# Shaping a nanobody against a Spodoptera RWD domain protein

The site on this Spodoptera RWD domain-containing protein posed a mixed chemical problem. Aromatic and aliphatic side chains offered surface to bury, but they lay among a charged carboxylate, polar loop residues and backbone groups that need hydrogen-bond partners. A binder had to accommodate both.

Target sequence: METDNLTKQDEEIEALSAIYGDDWAMESDKTRSYSIKILEKEYEVVLYVTMPEDYPSQSPPSYEFSAPWMDRKDKSELHQALDEIYLENIGECVVFQWVEKIREVLQTIKPKKRREVNERTKSKSPPTVSSDTSLKCSY

Starting nanobody: QVQLVESGGGLVQSGDSLRLSCTASGRDDSILSMGWYRQAPGKRRELVADIFSNGKTRYADSVKGRFTISRDNTKDTVYLQMNSLKPEDTAVYYCNALYGFSFDDYWGKGTQVTVSS

Backbone model:
């Protein structure tokens, strides 16, 4: 039995809530479901995760993300990137790495076509989460 | 909608071999891992072996060297070759598939493996 799983989950949740503040939300304590709002440039992705009892030792979290502005190709590539992070980190906590990957993707996405009048007067200053510190579970 | 169909269980004697197979159907997304868990009466379900789409495998310590997992990605089928079976291997064996895109788990109905001494 891995009693360390719940401890690792609680440590990851505590760290994520401290970093993301109001952009972090508990969606359900019973199912251990949470959301993280990730904003870079003018783009927003909301990552939803659910942490099963055997995360991280045997299972990843389940996840979904909401990005209605994103086209199907970019969504598929993001899904594949998150899947790859899990495959490279089997047995470890992955939510921070997923958030960092989403931020990286949002920083590099190019608009397909520019017709937005308001874009000329807007500026967005994304919060910096570019520290080298990443939280990983050890076990 | 997703179906996992197991086969290959049965009653055998200690030292015998069995080969389990499981085929997943009903969803077009990539399968990140397929594998086998087992549950003996009164015990928790435990991982026996799984294989990931990148070729990595995991085995329970109690089966290393005796069991071999393999996967045919063209058929979404996983095989568990179980050699040198022991009475301690007696359990219901469940196929599991983890799909990419949302990481949904699916489970088979299980197949009984009984090893007599």
């Amino acid at each position: 039995m891995e009693t360390d799983n719940l401890t690792k989950q609680d440590e990851e949740i505590e760290a994520l809530s401290a970093i993301y503040g109001d952009d972090w939300a508990m969606e359900s304590d019973k199912t251990r479901s949470y959301s993280i709002k990730i904003l870079e440039k003018e783009y927003e992705v909301v990552l939803y995760v659910t942490m099963p009892e055997d995360y991280p030792s045997q299972s990843p979290p389940s996840y979904e993300f909401s990005a209605p502005w994103m086209d199907r190709k970019d969504k598929s590539e993001l899904h594949q990137a998150l899947d790859e992070i899990y495959l490279e980190n089997i047995g470890e906590c992955v939510v921070f790495q997923w958030v960092e990957k989403i931020r990286e993707v949002l920083q590099t996405i190019k608009p397909k076509k520019r017709r937005e009048v308001n874009e000329r007067t807007k500026s967005k200053s994304p919060p910096t989460v570019s520290s080298d510190t990443s939280l990983k579970c050890s076990y | 909608q997703v179906q996992l169909v197991e086969s290959g269980g049965g009653l055998v004697q200690s030292g015998d071999s069995l080969r389990l197979s499981c085929t997943a159907s009903g969803r077009d997304d990539s399968i990140l891992s397929m594998g086998w868990y087992r549950q003996a009466p009164g015990k928790r379900r435990e991982l026996v072996a799984d294989i990931f789409s990148n070729g990595k495998t995991r085995y329970a310590d109690s089966v290393k060297g005796r069991f071999t997992i393999s996967r045919d990605n063209t058929k979404d089928t996983v095989y568990l070759q179980m050699n040198s079976l022991k009475p301690e291997d007696t359990a219901v064996y469940y196929c599991n598939a983890l799909y990419g895109f949302s990481f949904d788990d699916y489970w088979g109905k299980g197949t009984q493996v009984t090893v007599s001494s």

Structures and outcomes alike were computed rather than measured, with each effect drawn from a comparison of modelled interfaces. Every candidate made two changes to the incumbent, the best nanobody so far. Numbering is sequential along each chain, with no antibody scheme applied.

At the start, the nanobody's CDR3 loop paired with the strand at target Tyr63 and set Phe103 among target Pro60, Tyr63, Asp83, Tyr86 and Trp98. CDR2 covered target Tyr86, Leu87 and Ile90, while CDR1 touched target Asp83.

## Candidate 1

Leu32 to His in CDR1, with Gly100 to Tyr in CDR3, gave a large predicted loss. Leu32 had rested against target Asp83, which Gly100 only grazed. The candidate could not be placed reliably, so its contacts were unknown, though two new rings may have crowded this helical residue.

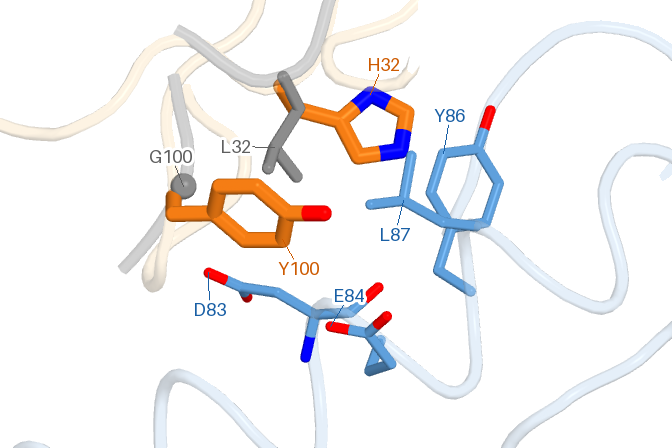
Leu32 to His and Gly100 to Tyr on the earlier pose near target Asp83 and Leu87, with old side chains gray, new ones orange and target residues blue. In every panel, a dashed line is a polar contact in that particular model; the text goes by what most predictions agree on, which may be fewer bonds.

## Candidate 2

The calculation strongly disfavored Phe101 to Met with Ser102 to Tyr, both in CDR3. Phe101 had leaned on target His79, and Ser102 had hydrogen-bonded to the backbone of target Tyr63. No dependable pose emerged. Perhaps a ring at 102 obstructed the close approach that backbone pairing requires.

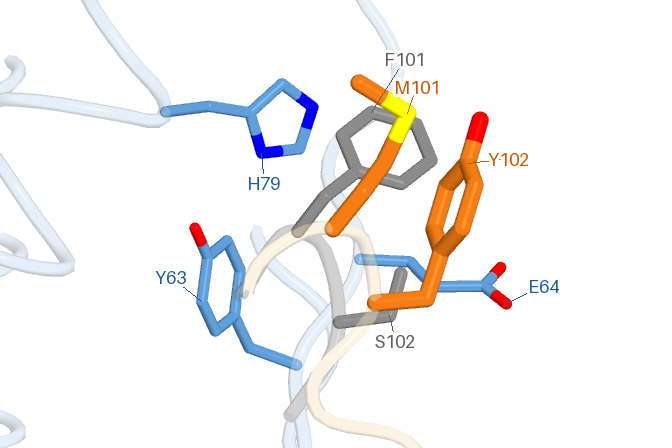
Phe101 to Met and Ser102 to Tyr, overlaid on the earlier pose near target Tyr63 and His79.

## Candidate 3

Phe52 to Ile in CDR2 and Phe103 to Leu were predicted to destabilize the complex severely. Phe52 had spanned target Tyr86, Leu87 and Ile90, while Phe103 had filled the neighboring pocket. Both replacements preserved hydrophobicity but altered shape, and with the pose unresolved, neither could be singled out.

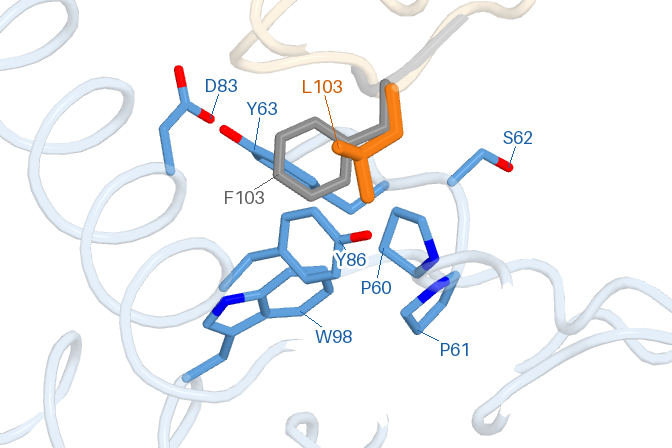
Phe103 to Leu on the earlier pose among target Pro60, Tyr63, Tyr86 and Trp98.

## Candidate 4

With Asn54 to Lys in CDR2 and Phe101 to Tyr, predicted affinity was far lower. Asn54 had hydrogen-bonded to the backbone of target Leu87, a bond that a longer, flexible lysine might not reproduce. Tyr101 added a hydroxyl to the ring that had met target His79, but the placement was too uncertain to interpret.

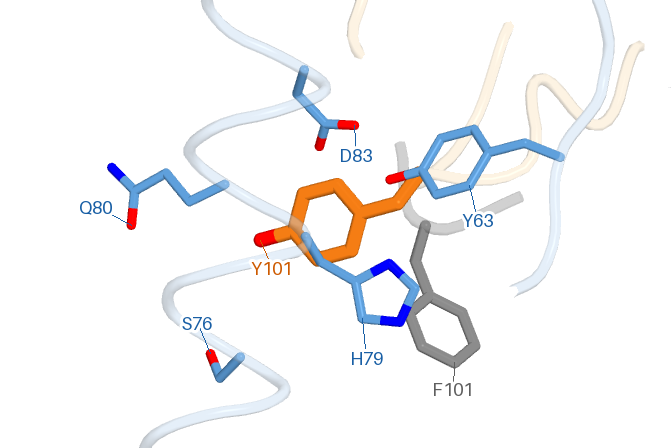
Phe101 to Tyr on the earlier pose near target His79 and Asp83.

## Candidate 5

Ser53 to Pro in CDR2, alongside Gly100 to Thr, had a strongly negative predicted effect. The original residues had only brushed target Leu87 and Asp83, respectively, and no trustworthy pose remained. Both changes restrict backbone angles, so they may have distorted the loops.

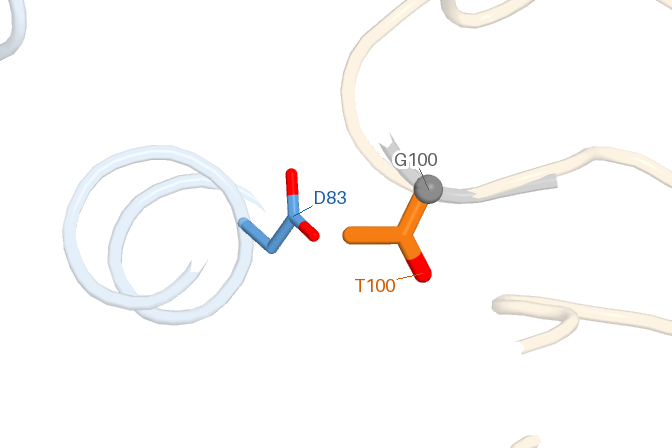
Gly100 to Thr on the earlier pose beside target Asp83.

## Candidate 6

Leu98 to Met and Gly100 to Ala, both in CDR3, brought a steep predicted loss. Leu98 had lain against target Pro60, and the new pose was indeterminate. All three replacements of Gly100 had now fared badly, hinting that the loop needed glycine there, although each came with another change.

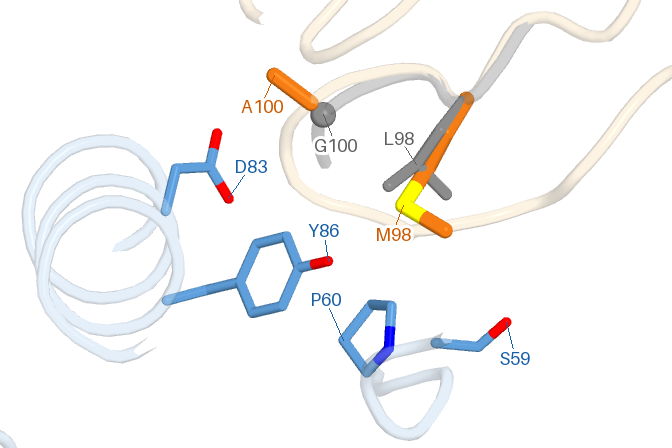
Leu98 to Met and Gly100 to Ala on the earlier pose near target Pro60 and Asp83.

## Candidate 7

Ser53 to Lys with Phe101 to Tyr was heavily disfavored by the calculation. A long cation replaced a serine at the edge of target Leu87, and a hydroxyl again joined the ring that had faced target His79. The nanobody found no reliable placement, and the old contacts did not explain why.

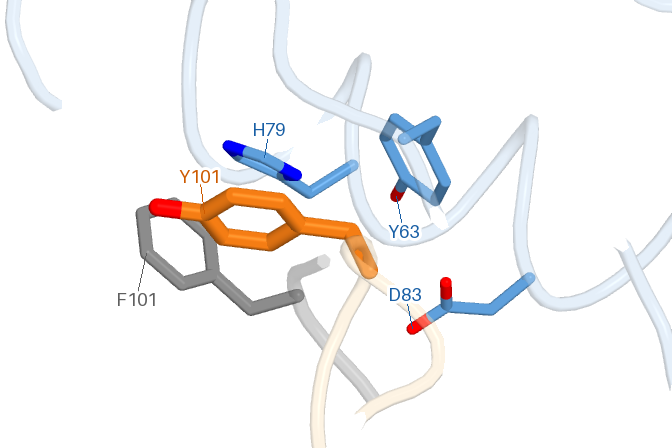
Phe101 to Tyr on the earlier pose near target Tyr63 and His79.

## Candidate 8

Phe101 to Gly and Phe103 to Leu produced a large predicted gain and became the incumbent. Position 101 traded ring packing on target His79 for backbone hydrogen bonds to target Tyr63, His79 and Asp83. Leu103 reached the same five target residues as phenylalanine had. Elsewhere, nanobody Arg44 gained a salt bridge to target Glu53, and nanobody Leu47 met target Gln58.

Shedding bulk may have let CDR3 settle closer, though neither change was isolated. Since leucine was acceptable at 103 here, Ile52 became the likelier source of candidate 3's loss.

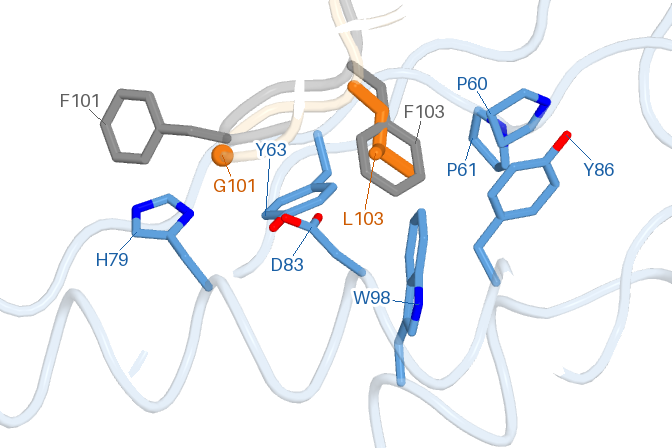
Phe101 to Gly and Phe103 to Leu among target Tyr63, His79, Asp83, Tyr86 and Trp98.

## Candidate 9

For Gly101 to Leu with Ser102 to His, predicted affinity fell sharply. Both positions had bonded to the target through their backbones, sharing target Tyr63 as a partner. No credible pose was found, possibly because the added bulk held this segment away from the strand.

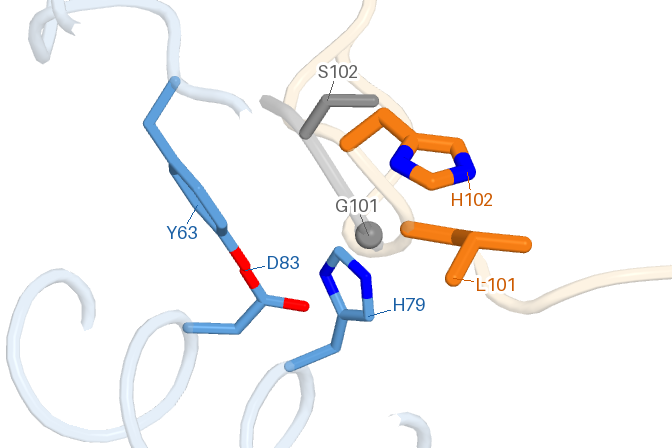
Gly101 to Leu and Ser102 to His on the earlier pose near target Tyr63, His79 and Asp83.

## Candidate 10

Ser53 to Thr with Gly101 to Leu was disfavored by the calculation. Thr53 still only skimmed target Leu87. Leu101 retained the three backbone hydrogen bonds and added packing on target His79, while nanobody Leu47 lost target Gln58. These contacts did not clearly explain the decline. The surviving pose did suggest that His102 had been the more disruptive change in candidate 9.

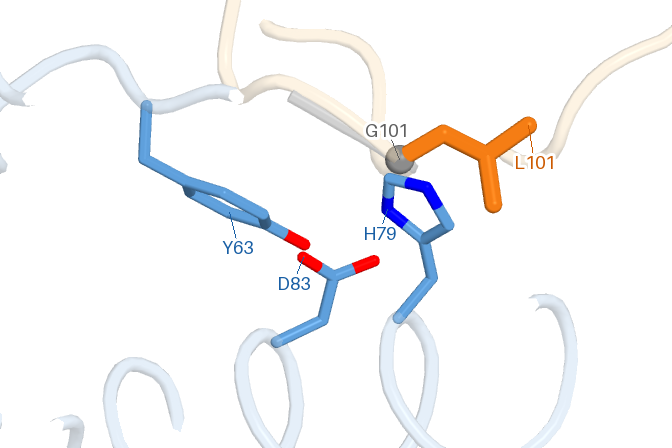
Gly101 to Leu near target Tyr63, His79 and Asp83.

## Candidate 11

Arg58 to Trp in CDR2 and Ser102 to Val were predicted to destabilize the complex greatly. Arg58 had bonded to the backbones of target Ser57 and Gln58 and lain against target Gln58 and Ile90. Tryptophan lacks arginine's multiple hydrogen-bond donors, and branched valine might have hindered pairing with target Tyr63. With no reliable pose, both explanations remained tentative.

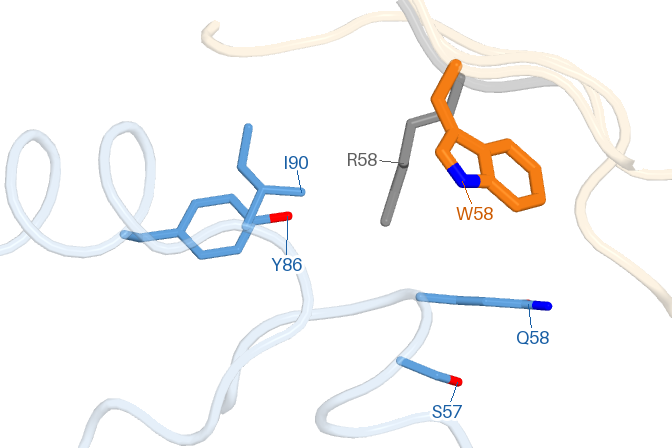
Arg58 to Trp on the earlier pose near target Ser57, Gln58 and Ile90.

## Candidate 12

The calculation favored Ser102 to Gly with Asp105 to Tyr in CDR3, and both were carried forward. Gly102 kept the backbone pairing with target Tyr63 and added another backbone hydrogen bond to it. Asp105 had scarcely reached target Ser59, whereas Tyr105 hydrogen-bonded to it and covered both it and target Pro60. Tyrosine's ring and hydroxyl plausibly suited this partly polar loop.

The predicted gain came despite Gly101 losing its bonds to target Tyr63 and His79, and nanobody Leu47 leaving target Gln58.

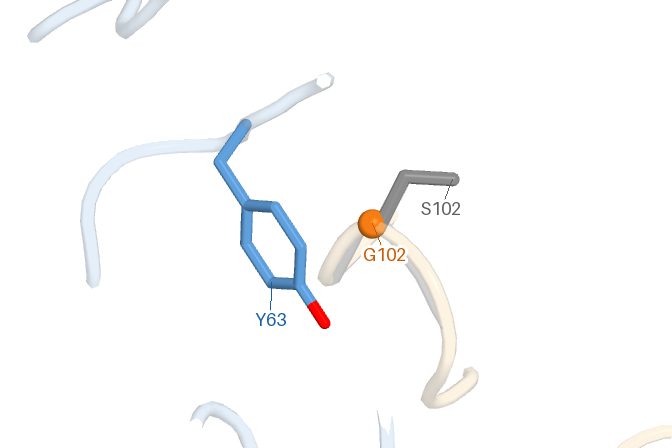
Ser102 to Gly beside target Tyr63.

## Candidate 13

Gly101 to Ala and Asp104 to Leu, also in CDR3, had a positive predicted effect, making this the incumbent. Ala101 preserved the backbone bond to target Asp83 and added packing on target His79. Leu104, like the aspartate before it, hardly touched target Ser62. A methyl may have fitted well at 101, or removing a negative charge may have helped against this acidic target.

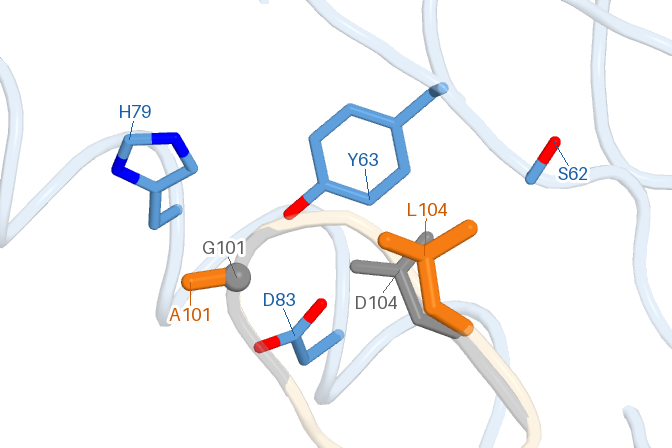
Gly101 to Ala and Asp104 to Leu near target Ser62, His79 and Asp83.

## Candidate 14

Asn54 to Ala with Arg58 to Gln left predicted affinity much lower. Ala54 lost the bond to the backbone of target Leu87 and made no lasting contact. Gln58 merely brushed target Ser57, giving up arginine's bonds to the target's Ser57 and Gln58 backbones. CDR2 apparently needed hydrogen-bond donors with enough reach.

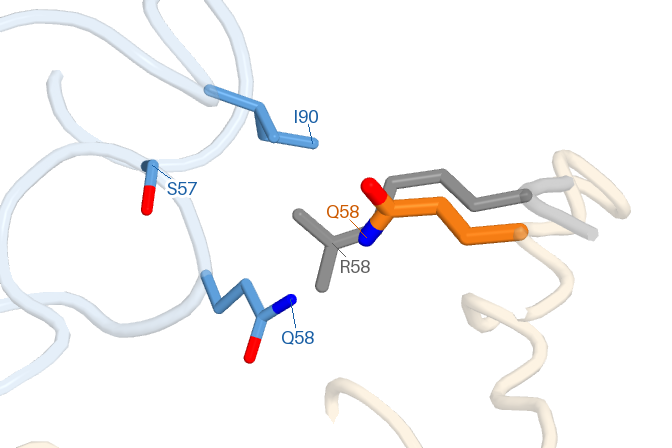
Arg58 to Gln near target Ser57, Gln58 and Ile90.

## Candidate 15

A predicted loss followed Gly102 to Ser and Tyr105 to Thr. Ser102 kept the pairing with target Tyr63 but dropped the extra bond, and Thr105 no longer engaged target Ser59 or Pro60. Ala101 gained a backbone bond to target His79, which apparently did not compensate. This supported candidate 12's pair of changes without separating them.

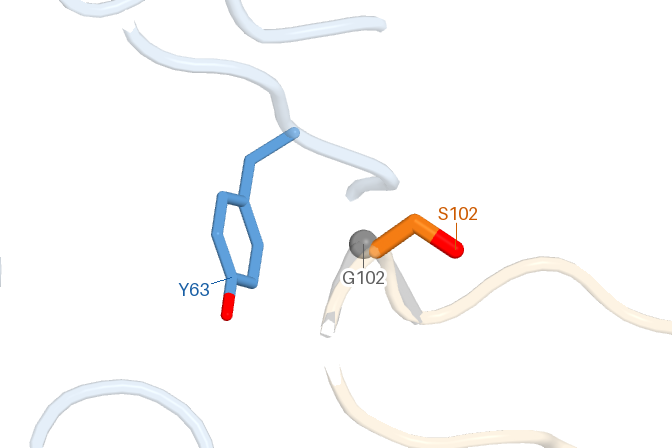
Gly102 to Ser beside target Tyr63.

## Candidate 16

Leu32 to Val with Leu98 to Phe was strongly disfavored by the calculation. In the incumbent, Leu32 touched target Asp83 and Leu87, while Leu98 touched target Pro60 and Tyr86. The pose became uncertain, perhaps because valine fell short or phenylalanine took too much room.

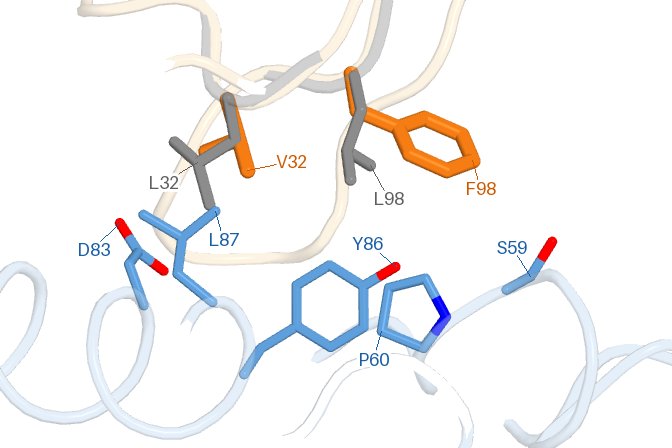
Leu32 to Val and Leu98 to Phe on the earlier pose near target Pro60, Asp83, Tyr86 and Leu87.

## Candidate 17

The predicted effect of Phe52 to Leu and Leu103 to Phe was severely negative. Phe52 had covered target Tyr86, Leu87 and Ile90, and Leu103 had nestled among target Pro60, Tyr63, Tyr86 and Trp98. No firm pose survived. Because the starting design had accommodated Phe103, suspicion again fell on losing the ring at 52.

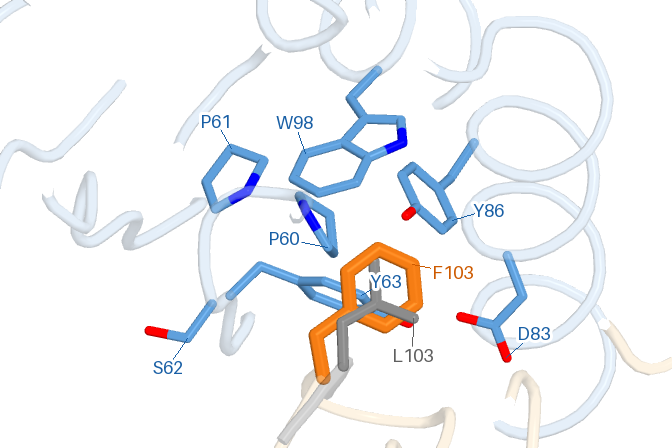
Leu103 to Phe near target Pro60, Tyr63, Tyr86 and Trp98.

## What this target wants from a binder

Candidate 13 was best overall, with a confidently modelled interface and a large predicted gain over the start. It carried Phe101 to Ala, Ser102 to Gly, Phe103 to Leu, Asp104 to Leu and Asp105 to Tyr.

Final nanobody: QVQLVESGGGLVQSGDSLRLSCTASGRDDSILSMGWYRQAPGKRRELVADIFSNGKTRYADSVKGRFTISRDNTKDTVYLQMNSLKPEDTAVYYCNALYGAGLLYYWGKGTQVTVSS

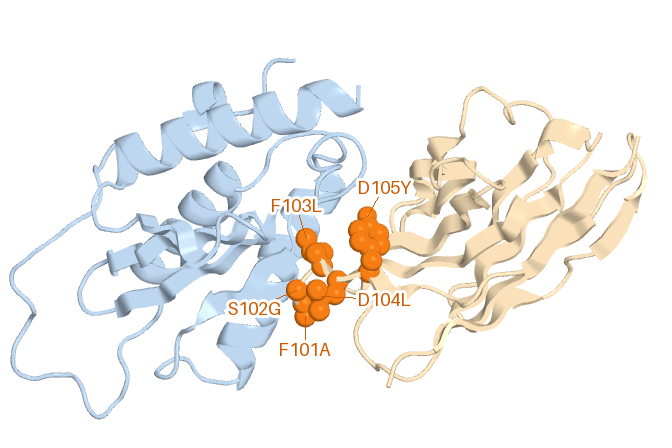
The final complex, with the target pale blue, the nanobody pale orange and side chains differing from the start as orange spheres.

The predictions favored a slim CDR3, with alanine or glycine at 101 and glycine at 102, whose backbones bonded to target Asp83 and Tyr63. They also favored leucine at 103 in the pocket by target Trp98 and tyrosine at 105 over target Ser59 and Pro60. Leu104 had no clear contact role.

Around this core, the predictions favored keeping aromatic Phe52 on the target's hydrophobic helical patch, Asn54 and Arg58 as partners for target backbone, and Leu32 and Leu98 as flanking packers. They argued against replacing Gly100 or Ser53, enlarging position 102 and removing CDR2's hydrogen-bond donors. Since changes always came in pairs, each single-position preference remained an inference.